Editing a minibinder against a Bacillota DNA ligase

The target is a DNA ligase from Bacillota, possibly just one domain of it.

Target sequence: MFRGEKIVFTGKLDTLSRKQAQDLVSALGGKPQAAVTKDTTILVIGKATISLFQEDSRSLKMQKVEALQEEGQAISVLSEKAFLEQVSAHLNQVVGMMKVNGK

Starting binder sequence: MVKVSSKDWKEWILAIPVGEEIKENPKDIKSLSKSERELRKKVIKGLKKAAKFLDKNIEELDKLNQ

Structure prediction before any mutation:
């Protein structure tokens, strides 16, 4: 599902730990990244944390993504919910295919 | 936050890349060995559990946004 994708998480995820989110990306063939680069294809946004300066940290990654998009880089921006929904739907699709092929 | 044991998480995460490979390289059902069929059953269970865990987290997000 994420083969060829390079994925950055920003902000605080409400339901997954950062390790859990990165494990899912890696298991699905993607590369989790610590920072936005010219190779980044997906940004997953969590919520701002409790401090004013934590909002600035999330905003900096968003600003870099926006700048790269203006330069023509194809970067998809997902909420945590959208990320979870897409992965869940994909896993169910794989199960459905395996049942048809394996029965 | 939905809880999962480290053992369960590791089991589910290991099932995912196997499921991806099977989806990308489908075989005829008649060419599967007994051990390959058993592996498929284990992978299906792991993927279903992972999907259910993610669905519970989506529900938790909906509660947090109230």
């Amino acid at each position: 599902m994420f083969r060829g994708e390079k994925i950055v998480f920003t902000g605080k995820l409400d339901t997954l730990s950062r390790k859990q989110a990165q494990d899912l990306v890696s298991a699905l063939g993607g590369k989790p990244q610590a920072a936005v680069t010219k190779d980044t294809t997906i940004l997953v946004i969590g919520k701002a944390t409790i401090s004013l300066f934590q909002e600035d940290s999330r905003s900096l990654k968003m600003q870099k993504v926006e700048a790269l998009q203006e330069e023509g880089q194809a970067i998809s921006v997902l909420s945590e919910k959208a990320f979870l929904e897409q992965v869940s739907a994909h896993l169910n699709q794989v199960v459905g295919m395996m049942k048809v092929n394996g029965k | 936050m939905v809880k999962v044991s480290s053992k369960d998480w590791k089991e589910w995460i290991l099932a995912i890349p196997v499921g991806e490979e099977i989806k990308e390289n489908p075989k005829d059902i008649k060419s599967l060995s007994k051990s390959e069929r058993e592996l498929r059953k284990k992978v299906i269970k792991g993927l279903k559990k992972a999907a259910k865990f993610l669905d519970k987290n989506i529900e938790e997000l909906d509660k947090l946004n109230q």

Every structure and effect described here is a computed prediction, not a measurement.

Round 1. The binder's second helix takes two edits, Ile58 to Asp and Leu61 to Lys. Ile58 rests against the target's Lys81, Leu84 and Glu85, and Leu61 against its Asp14, Thr15, Glu80 and Lys81. Predicted affinity falls sharply, and the binder can no longer be placed reliably. Despite its many charges, this patch probably needs nonpolar partners for Leu84 and the carbon stems of its charged side chains.

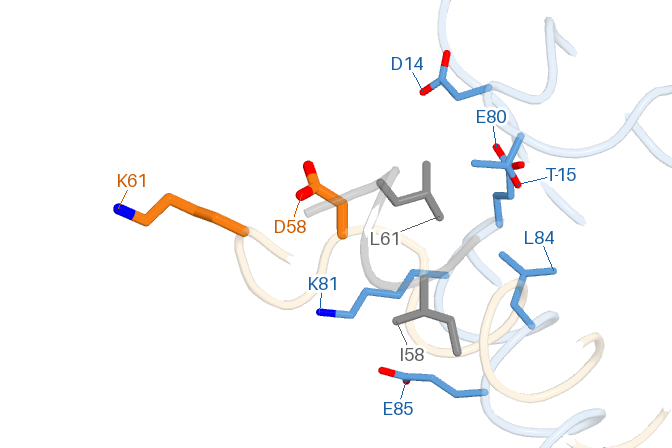
Ile58 to Asp and Leu61 to Lys, overlaid on the earlier pose, with old side chains gray, new ones orange and target residues, including Thr15, Lys81 and Leu84, blue. Here and below, any dashes link polar atoms that lie close in one sampled model; the text counts only contacts that most of the models share.

Round 2. Back on the starting design, the edits are Leu32 to Tyr, Phe53 to Ile and Ile58 to Phe. Leu32 is a loop residue with no lasting target contact, Phe53 touches target Leu16, and Ile58 covers the patch around target Leu84. The result is predicted to be a much poorer binder, with no dependable bound arrangement. A ring may be too bulky at position 58, though shrinking residue 53 could also contribute.

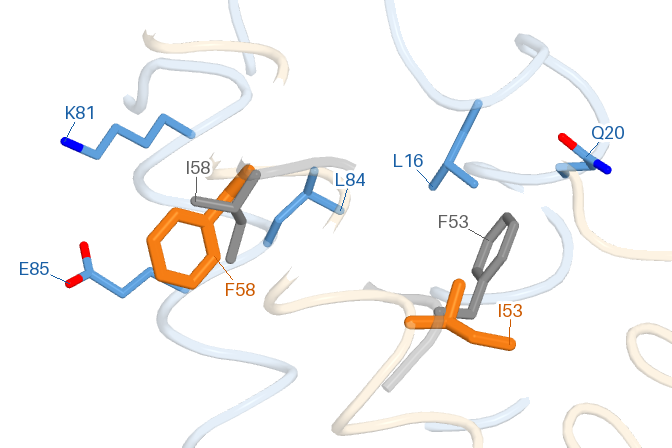
Ile58 to Phe and Phe53 to Ile, with target Leu16, Lys81, Leu84 and Glu85.

Round 3. Next come Leu47 to Glu and Phe53 to His, both in the second helix. Leu47 lies against target Val94 and Val95, and Phe53 against target Leu16. Modelled binding is far worse, and the binder's position becomes uncertain. Both edits offer polar groups to hydrocarbon side chains, which likely cannot repay the cost of stripping away their water.

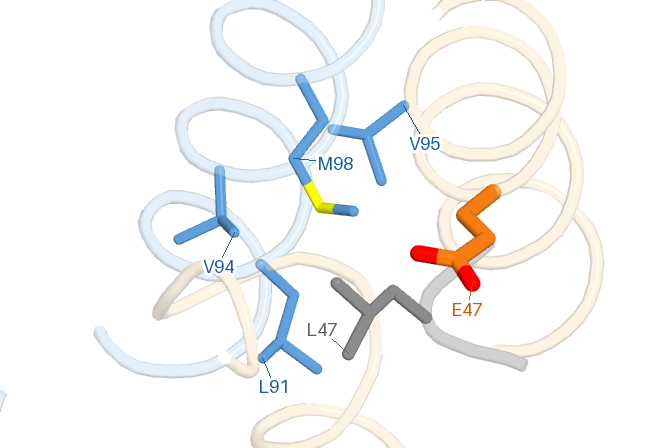
Leu47 to Glu, overlaid on the earlier pose, with target Leu91, Val94, Val95 and Met98.

Round 4. Ile29 to Phe changes a loop residue touching target Asn101 and Gly102, while Ala50 to Tyr changes a second-helix residue that just reaches target Leu91. The pair greatly loosens predicted binding. Phe29 only grazes its partners. Tyr50 meets target Leu24 and Leu91, but binder Trp9 shifts from target Leu24 to Leu16, and binder Pro17 leaves target Ala27. The tyrosine may be crowding the first helix out of place.

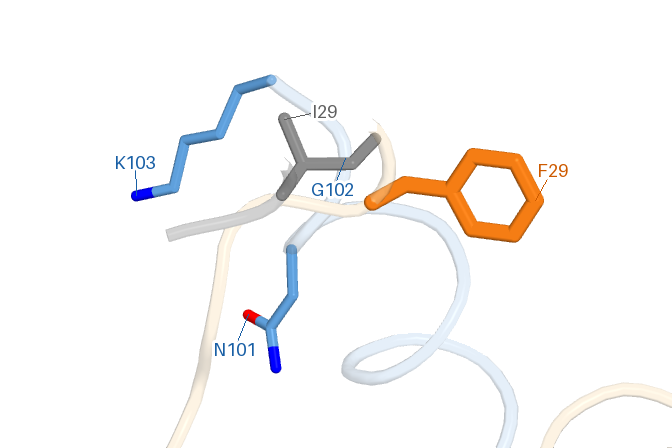
Ile29 to Phe, with target Asn101, Gly102 and Lys103.

Round 5. The edits are Met1 to His, Gly19 to Ala and Ser35 to Gly. Binder Met1 brushes target Thr15, Gly19 brushes target Val94 and Met98, and Ser35 has no regular partner. Computed affinity is about unchanged, so the starting design stays. His1 and Ala19 also make only marginal contacts. Binder Glu20 loses its hydrogen bond to the target's Met1 backbone and its packing against target His90, with no evident net cost.

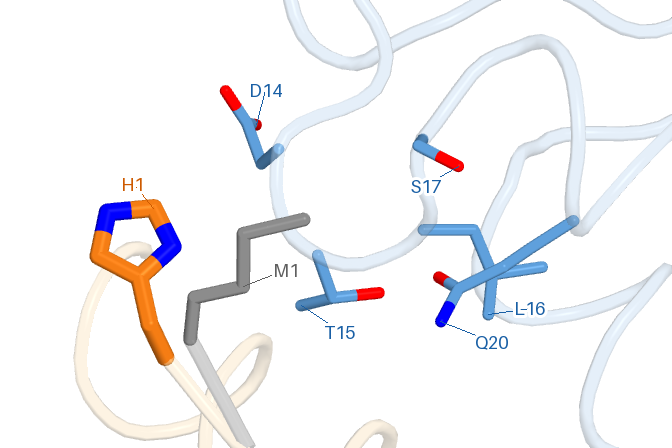
Met1 to His, with target Asp14, Thr15 and Leu16.

Round 6. Pro17 to Arg replaces a first-helix residue resting on target Ala27, and Lys27 to Arg replaces a loop residue outside the interface. This is predicted to give a better binder, and both edits are kept. Arg17 only skims target Ser26 and Ala27, and Arg27 remains unengaged. Binder Ala51 gains contact with target Leu91, while binder Lys23 loses target Val94. These contacts explain little; removing a proline may simply favor a more regular helix.

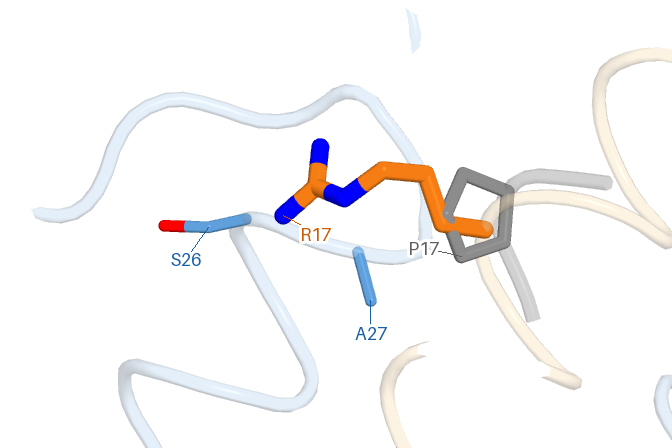
Pro17 to Arg, with target Ser26 and Ala27.

Round 7. Ala50 to Asp is paired with Ile58 to Met. Ala50 sits just within reach of target Leu91, and Ile58 contacts target Lys81, Leu84 and Glu85. Predicted binding is far worse than for the best design so far. Asp50 hardly engages Leu91, Met58 loses Lys81, and binder Ala51 comes off Leu91. An unpaired charge beside a leucine is a plausible cause, but its effect cannot be separated from the methionine's.

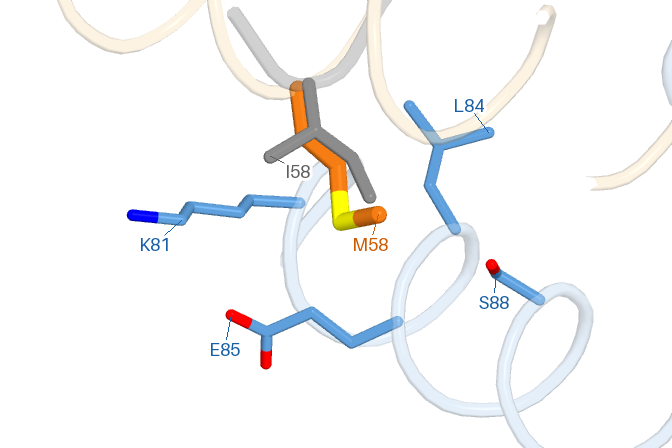
Ile58 to Met, with target Lys81, Leu84, Glu85 and Ser88.

Round 8. The first helix takes Arg17 to Glu, Glu20 to Asp and Glu24 to Leu. Arg17 skims target Ser26 and Ala27, and Glu24 forms a salt bridge with target Arg3. Glu20 hydrogen bonds to the target's Met1 backbone and His90, and leans on its Leu28 and His90. Together the edits weaken modelled binding. Glu17 settles on Ala27, Asp20 keeps the hydrogen bonds without the packing, and Leu24 touches Arg3 but cannot pair with its charge. The shorter reach and missing salt bridge are likely costs.

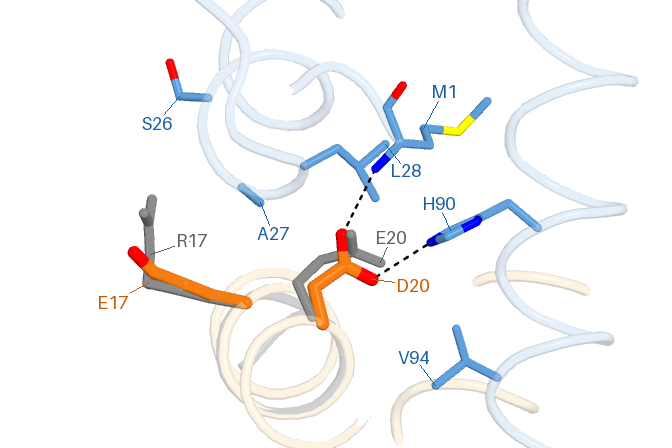
Glu20 to Asp and Arg17 to Glu, with target Met1, Ala27, Leu28 and His90.

Round 9. The edits are Lys23 to Asn, Arg37 to Glu and Leu54 to Met. Lys23 touches target His90 and Met97, Arg37 has no stable contact, and Leu54 touches target Val87 and Ser88. Expected affinity hardly moves, and none is kept. Asn23 trades His90 for target Val94, and Met54 additionally reaches target Leu24 and Leu84. Binder Arg40 and Asn57 also gain contacts, but Phe53 loses target Leu16, so gains and losses may cancel.

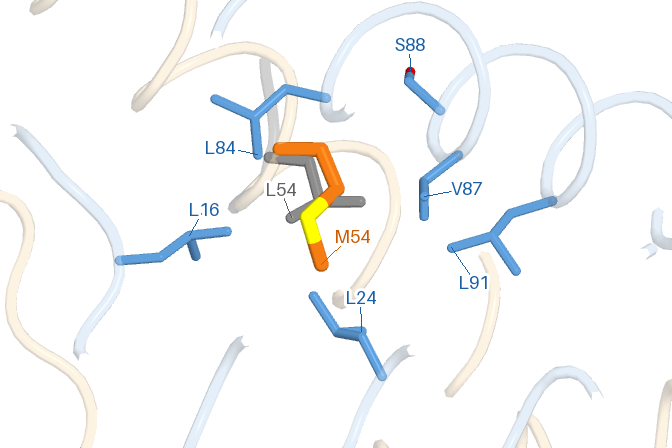
Leu54 to Met, with target Leu24, Leu84, Val87 and Ser88.

Round 10. The second helix takes Arg40 to Tyr, Ala51 to Lys and Leu61 to Ile. On the target, Arg40 touches Met98, Ala51 touches Leu91, and Leu61 touches Asp14, Thr15, Glu80 and Lys81. The prediction is a better binder, and all three carry forward. Tyr40 stays on Met98, Lys51 spans target Ser88, Leu91 and Asn92, and Ile61 gives up only Asp14. Binder Asn57 gains a hydrogen bond to target Thr15. That bond may help, as may an aromatic ring against methionine, but no edit is isolated.

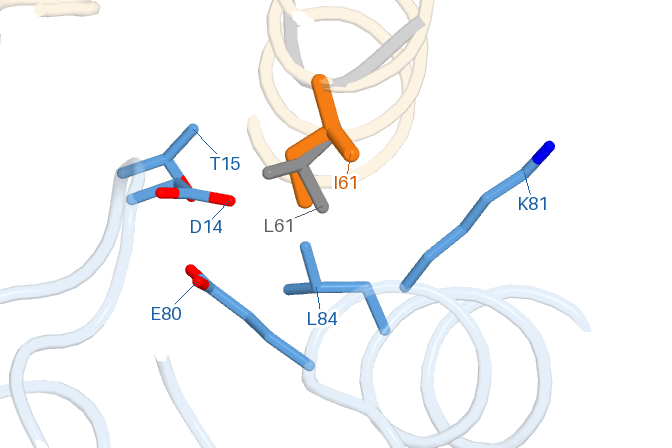
Leu61 to Ile, with target Asp14, Thr15, Glu80 and Lys81.

Round 11. Gly46 to Asn, Lys52 to Asp and Asn57 to Val all fall in the second helix. Of the old residues, only Asn57 steadily engages the target, through packing and a hydrogen bond with Thr15. Computed binding is worse. Val57 still touches Thr15, but its side chain cannot hydrogen bond. That is a likely cost, though Asp52 might also make the helix less stable.

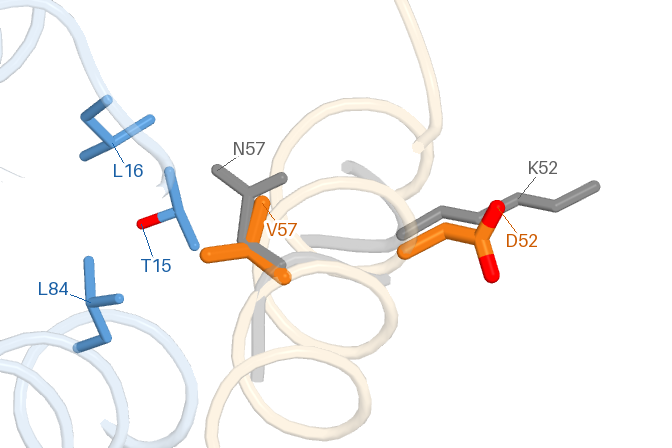
Asn57 to Val and Lys52 to Asp, with target Thr15, Leu16 and Leu84.

Round 12. Lys51 to Thr shortens the side chain lying across target Ser88, Leu91 and Asn92, and Glu60 to Ala shortens one touching target Thr15. The pair roughly preserves predicted binding and is not adopted. Both new residues make only faint contact with those partners. This suggests that neither long side chain is essential, and cautions against crediting Lys51 for round 10.

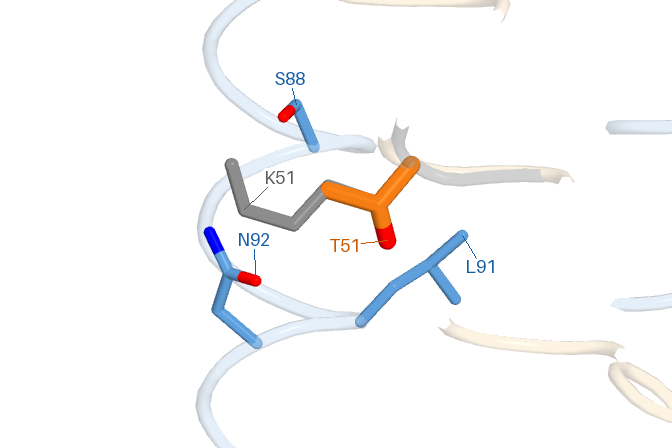
Lys51 to Thr, with target Ser88, Leu91 and Asn92.

Round 13. The edits are Arg17 to Lys and Ile58 to Val. In the best design so far, Arg17 rests on target Ala27, and Ile58 on target Lys81, Leu84 and Glu85. Modelled affinity is essentially the same, and neither edit is kept. Lys17 only grazes Ala27, while Val58 retains all three partners. Valine is nonpolar and branches next to the backbone like isoleucine, which may be what Asp, Phe and Met failed to reproduce here.

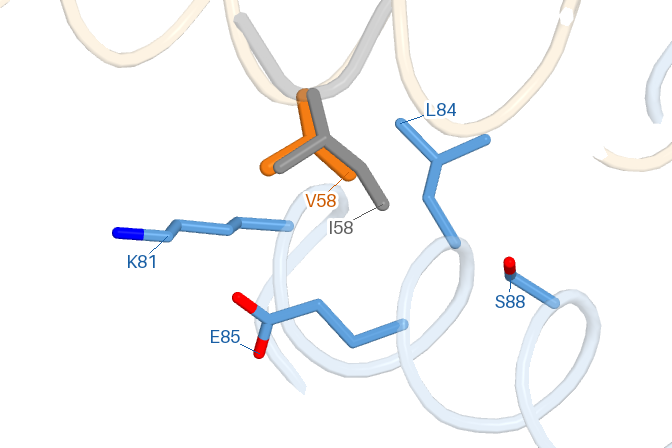
Ile58 to Val, with target Lys81, Leu84, Glu85 and Ser88.

Round 14. Gly19 to Trp comes with Leu64 to His. Gly19 lightly contacts target Val94 and Met98, and Leu64, near the binder's end, touches target Asp14. The design is predicted to bind far more poorly. Trp19 presses on Val94, but binder Glu20, Ile22 and Lys23 lose their packing against target His90, Met98 and Met97 respectively. His64 leaves Asp14 and merely brushes target Lys47. Since alanine was tolerated at position 19, the large ring may be wedging the surfaces apart.

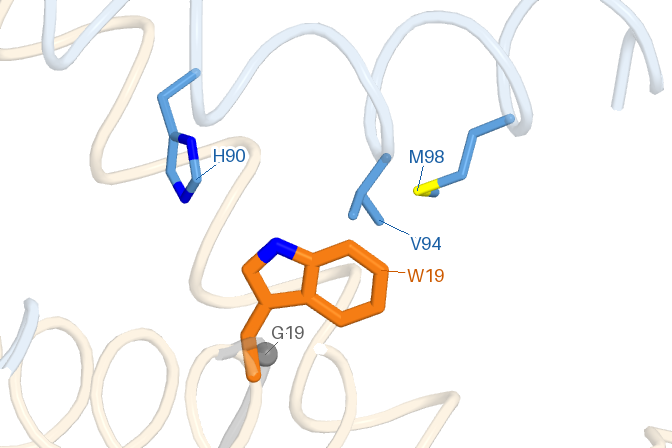
Gly19 to Trp, with target His90, Val94 and Met98.

Round 15. The edits are Ile29 to Leu and Lys42 to Ser. Loop residue Ile29 now touches target Val100, while Lys42 in the second helix has no consistent partner. Predicted binding is better, and both edits are kept. Leu29 holds Val100 and adds target Met98, and Ser42 stays out of the interface. Leucine's different branching may fit this nonpolar spot better, though an indirect effect of Ser42 remains possible.

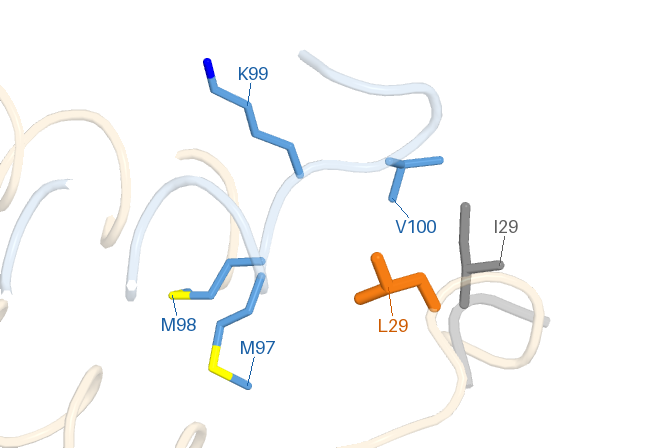
Ile29 to Leu, with target Met97, Met98, Lys99 and Val100.

Round 16. The second helix takes Lys48 to Glu, Asn57 to Ala and Glu59 to Ala. Lys48 touches target Val95 near the like charge of target Lys99, Asn57 hydrogen bonds to target Thr15, and Glu59 is unengaged. The combination loosens computed binding. Glu48 forms a salt bridge with Lys99, but Ala57 lacks the hydrogen bond, binder Leu29 loses both its partners, and binder Lys51 leaves target Ser88. These losses apparently outweigh the new charge pair, and the one at position 57 echoes round 11.

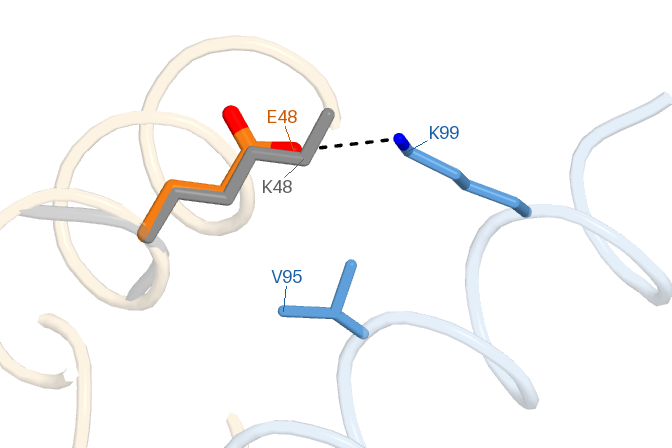
Lys48 to Glu, with target Val95 and Lys99.

Round 17. The edits are Glu20 to Ala, Leu47 to His and Leu64 to Val. On the target, Glu20 engages Met1, Leu28 and His90, Leu47 covers Val94 and Val95, and Leu64 touches Asp14. Predicted affinity is reduced. Ala20 loses both hydrogen bonds, Val64 loses steady contact, and binder Asn57 no longer hydrogen bonds to target Thr15. His47 keeps both valines and adds target Leu91, but a polar ring probably suits this surface less well. Any of these changes could contribute.

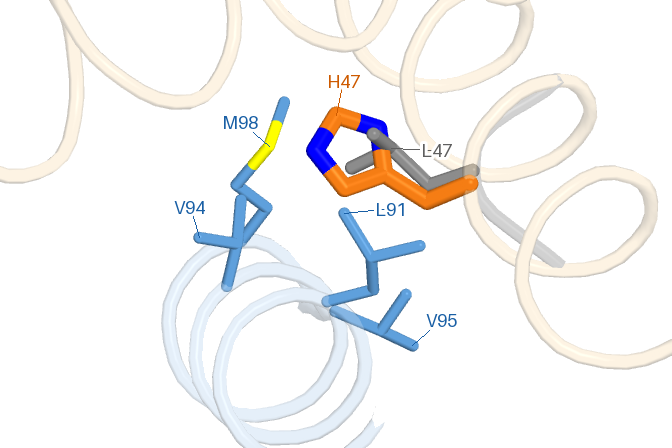
Leu47 to His, with target Leu91, Val94, Val95 and Met98.

Round 18. Trp9 to Asn and Ile44 to Trp alter one helix each. Trp9 covers target Gln20, Asp23 and Leu24 and hydrogen bonds to Asp23, while Ile44 touches target Met98 and Lys99. A much poorer binder is predicted. Asn9 makes no lasting contact, although binder Trp12 picks up Leu24. Trp44 lies on target Val95 and Met98, while binder Leu29 loses both partners and binder Ile13 leaves target Ala27. Removing one large ring likely costs an anchor, and adding the other may displace the loop.

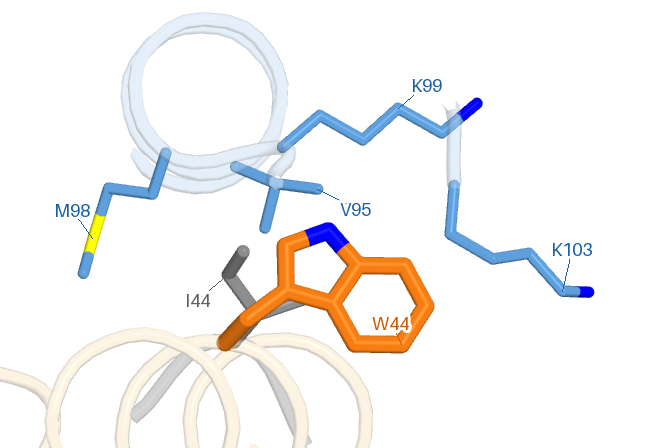
Ile44 to Trp, with target Val95, Met98 and Lys99.

Round 19. Lys23 to Ala is paired with Lys48 to Arg. Lys23 touches target His90 and Met97, and Lys48 lies on target Val95 near target Lys99. Modelled binding is largely unaffected, and the edits are not kept. Ala23 retains Met97, and Arg48 reproduces both the packing and the nearby like charge. Binder Ile44 gains target Val95 as Leu29 loses target Val100. Neither position seems to need lysine specifically.

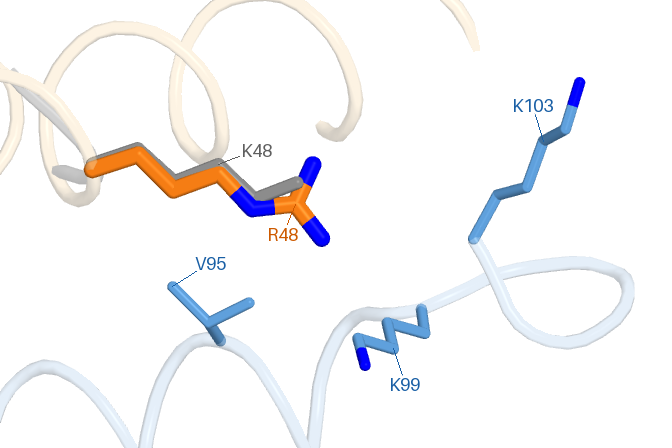
Lys48 to Arg, with target Val95, Lys99 and Lys103.

The best design overall comes from round 15 and carries Pro17 to Arg, Lys27 to Arg, Ile29 to Leu, Arg40 to Tyr, Lys42 to Ser, Ala51 to Lys and Leu61 to Ile. It is predicted to bind far better than the starting design, with a confidently modelled interface.

Final sequence: MVKVSSKDWKEWILAIRVGEEIKENPRDLKSLSKSERELYKSVIKGLKKAKKFLDKNIEEIDKLNQ

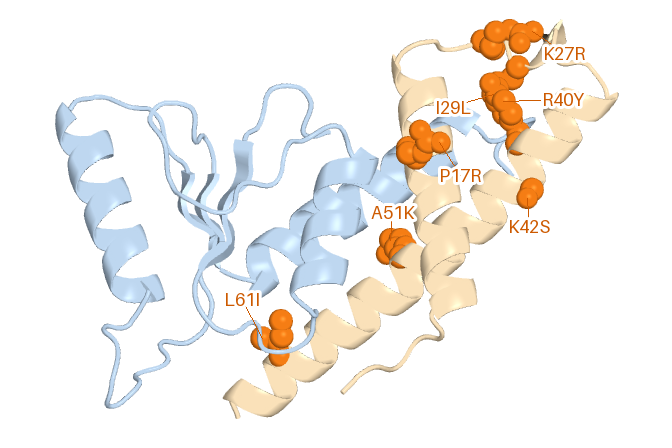
The whole final complex, with the target pale blue, the binder pale orange and side chains that differ from the start as orange spheres.

For this target, the predictions favor a long, closely fitted nonpolar face, though every preference is inferred from grouped edits. Binder Trp9, Ile13 and Ile16 cover the target helix bearing Leu24, Ala27 and Leu28. Binder Ile22, Leu29, Tyr40, Val43 and Ile44 surround target Met98. Further along, the binder does best with leucine at 47 against target Val94 and Val95, nonpolar residues at 53, 54 and 61, and isoleucine or valine at 58 against target Leu84.

The favored polar contacts are binder Glu20 with the target's Met1 backbone and His90, Glu24 with target Arg3, and Asn57 with target Thr15. Binder Asp55 and Asp62 also pair with target Ser88 and Lys81, but were never varied. Binder positions 23, 51 and 60 appear tolerant of shorter side chains, and arginine or lysine serves at 17.

The predictions argue for keeping binder positions 19 and 50 small, avoiding acidic residues at 47, 50 and 58, and being wary of aromatic rings at 29, 44 and 58. A new contact, even a salt bridge, tends not to improve predicted binding when the design gives up established contacts along the way.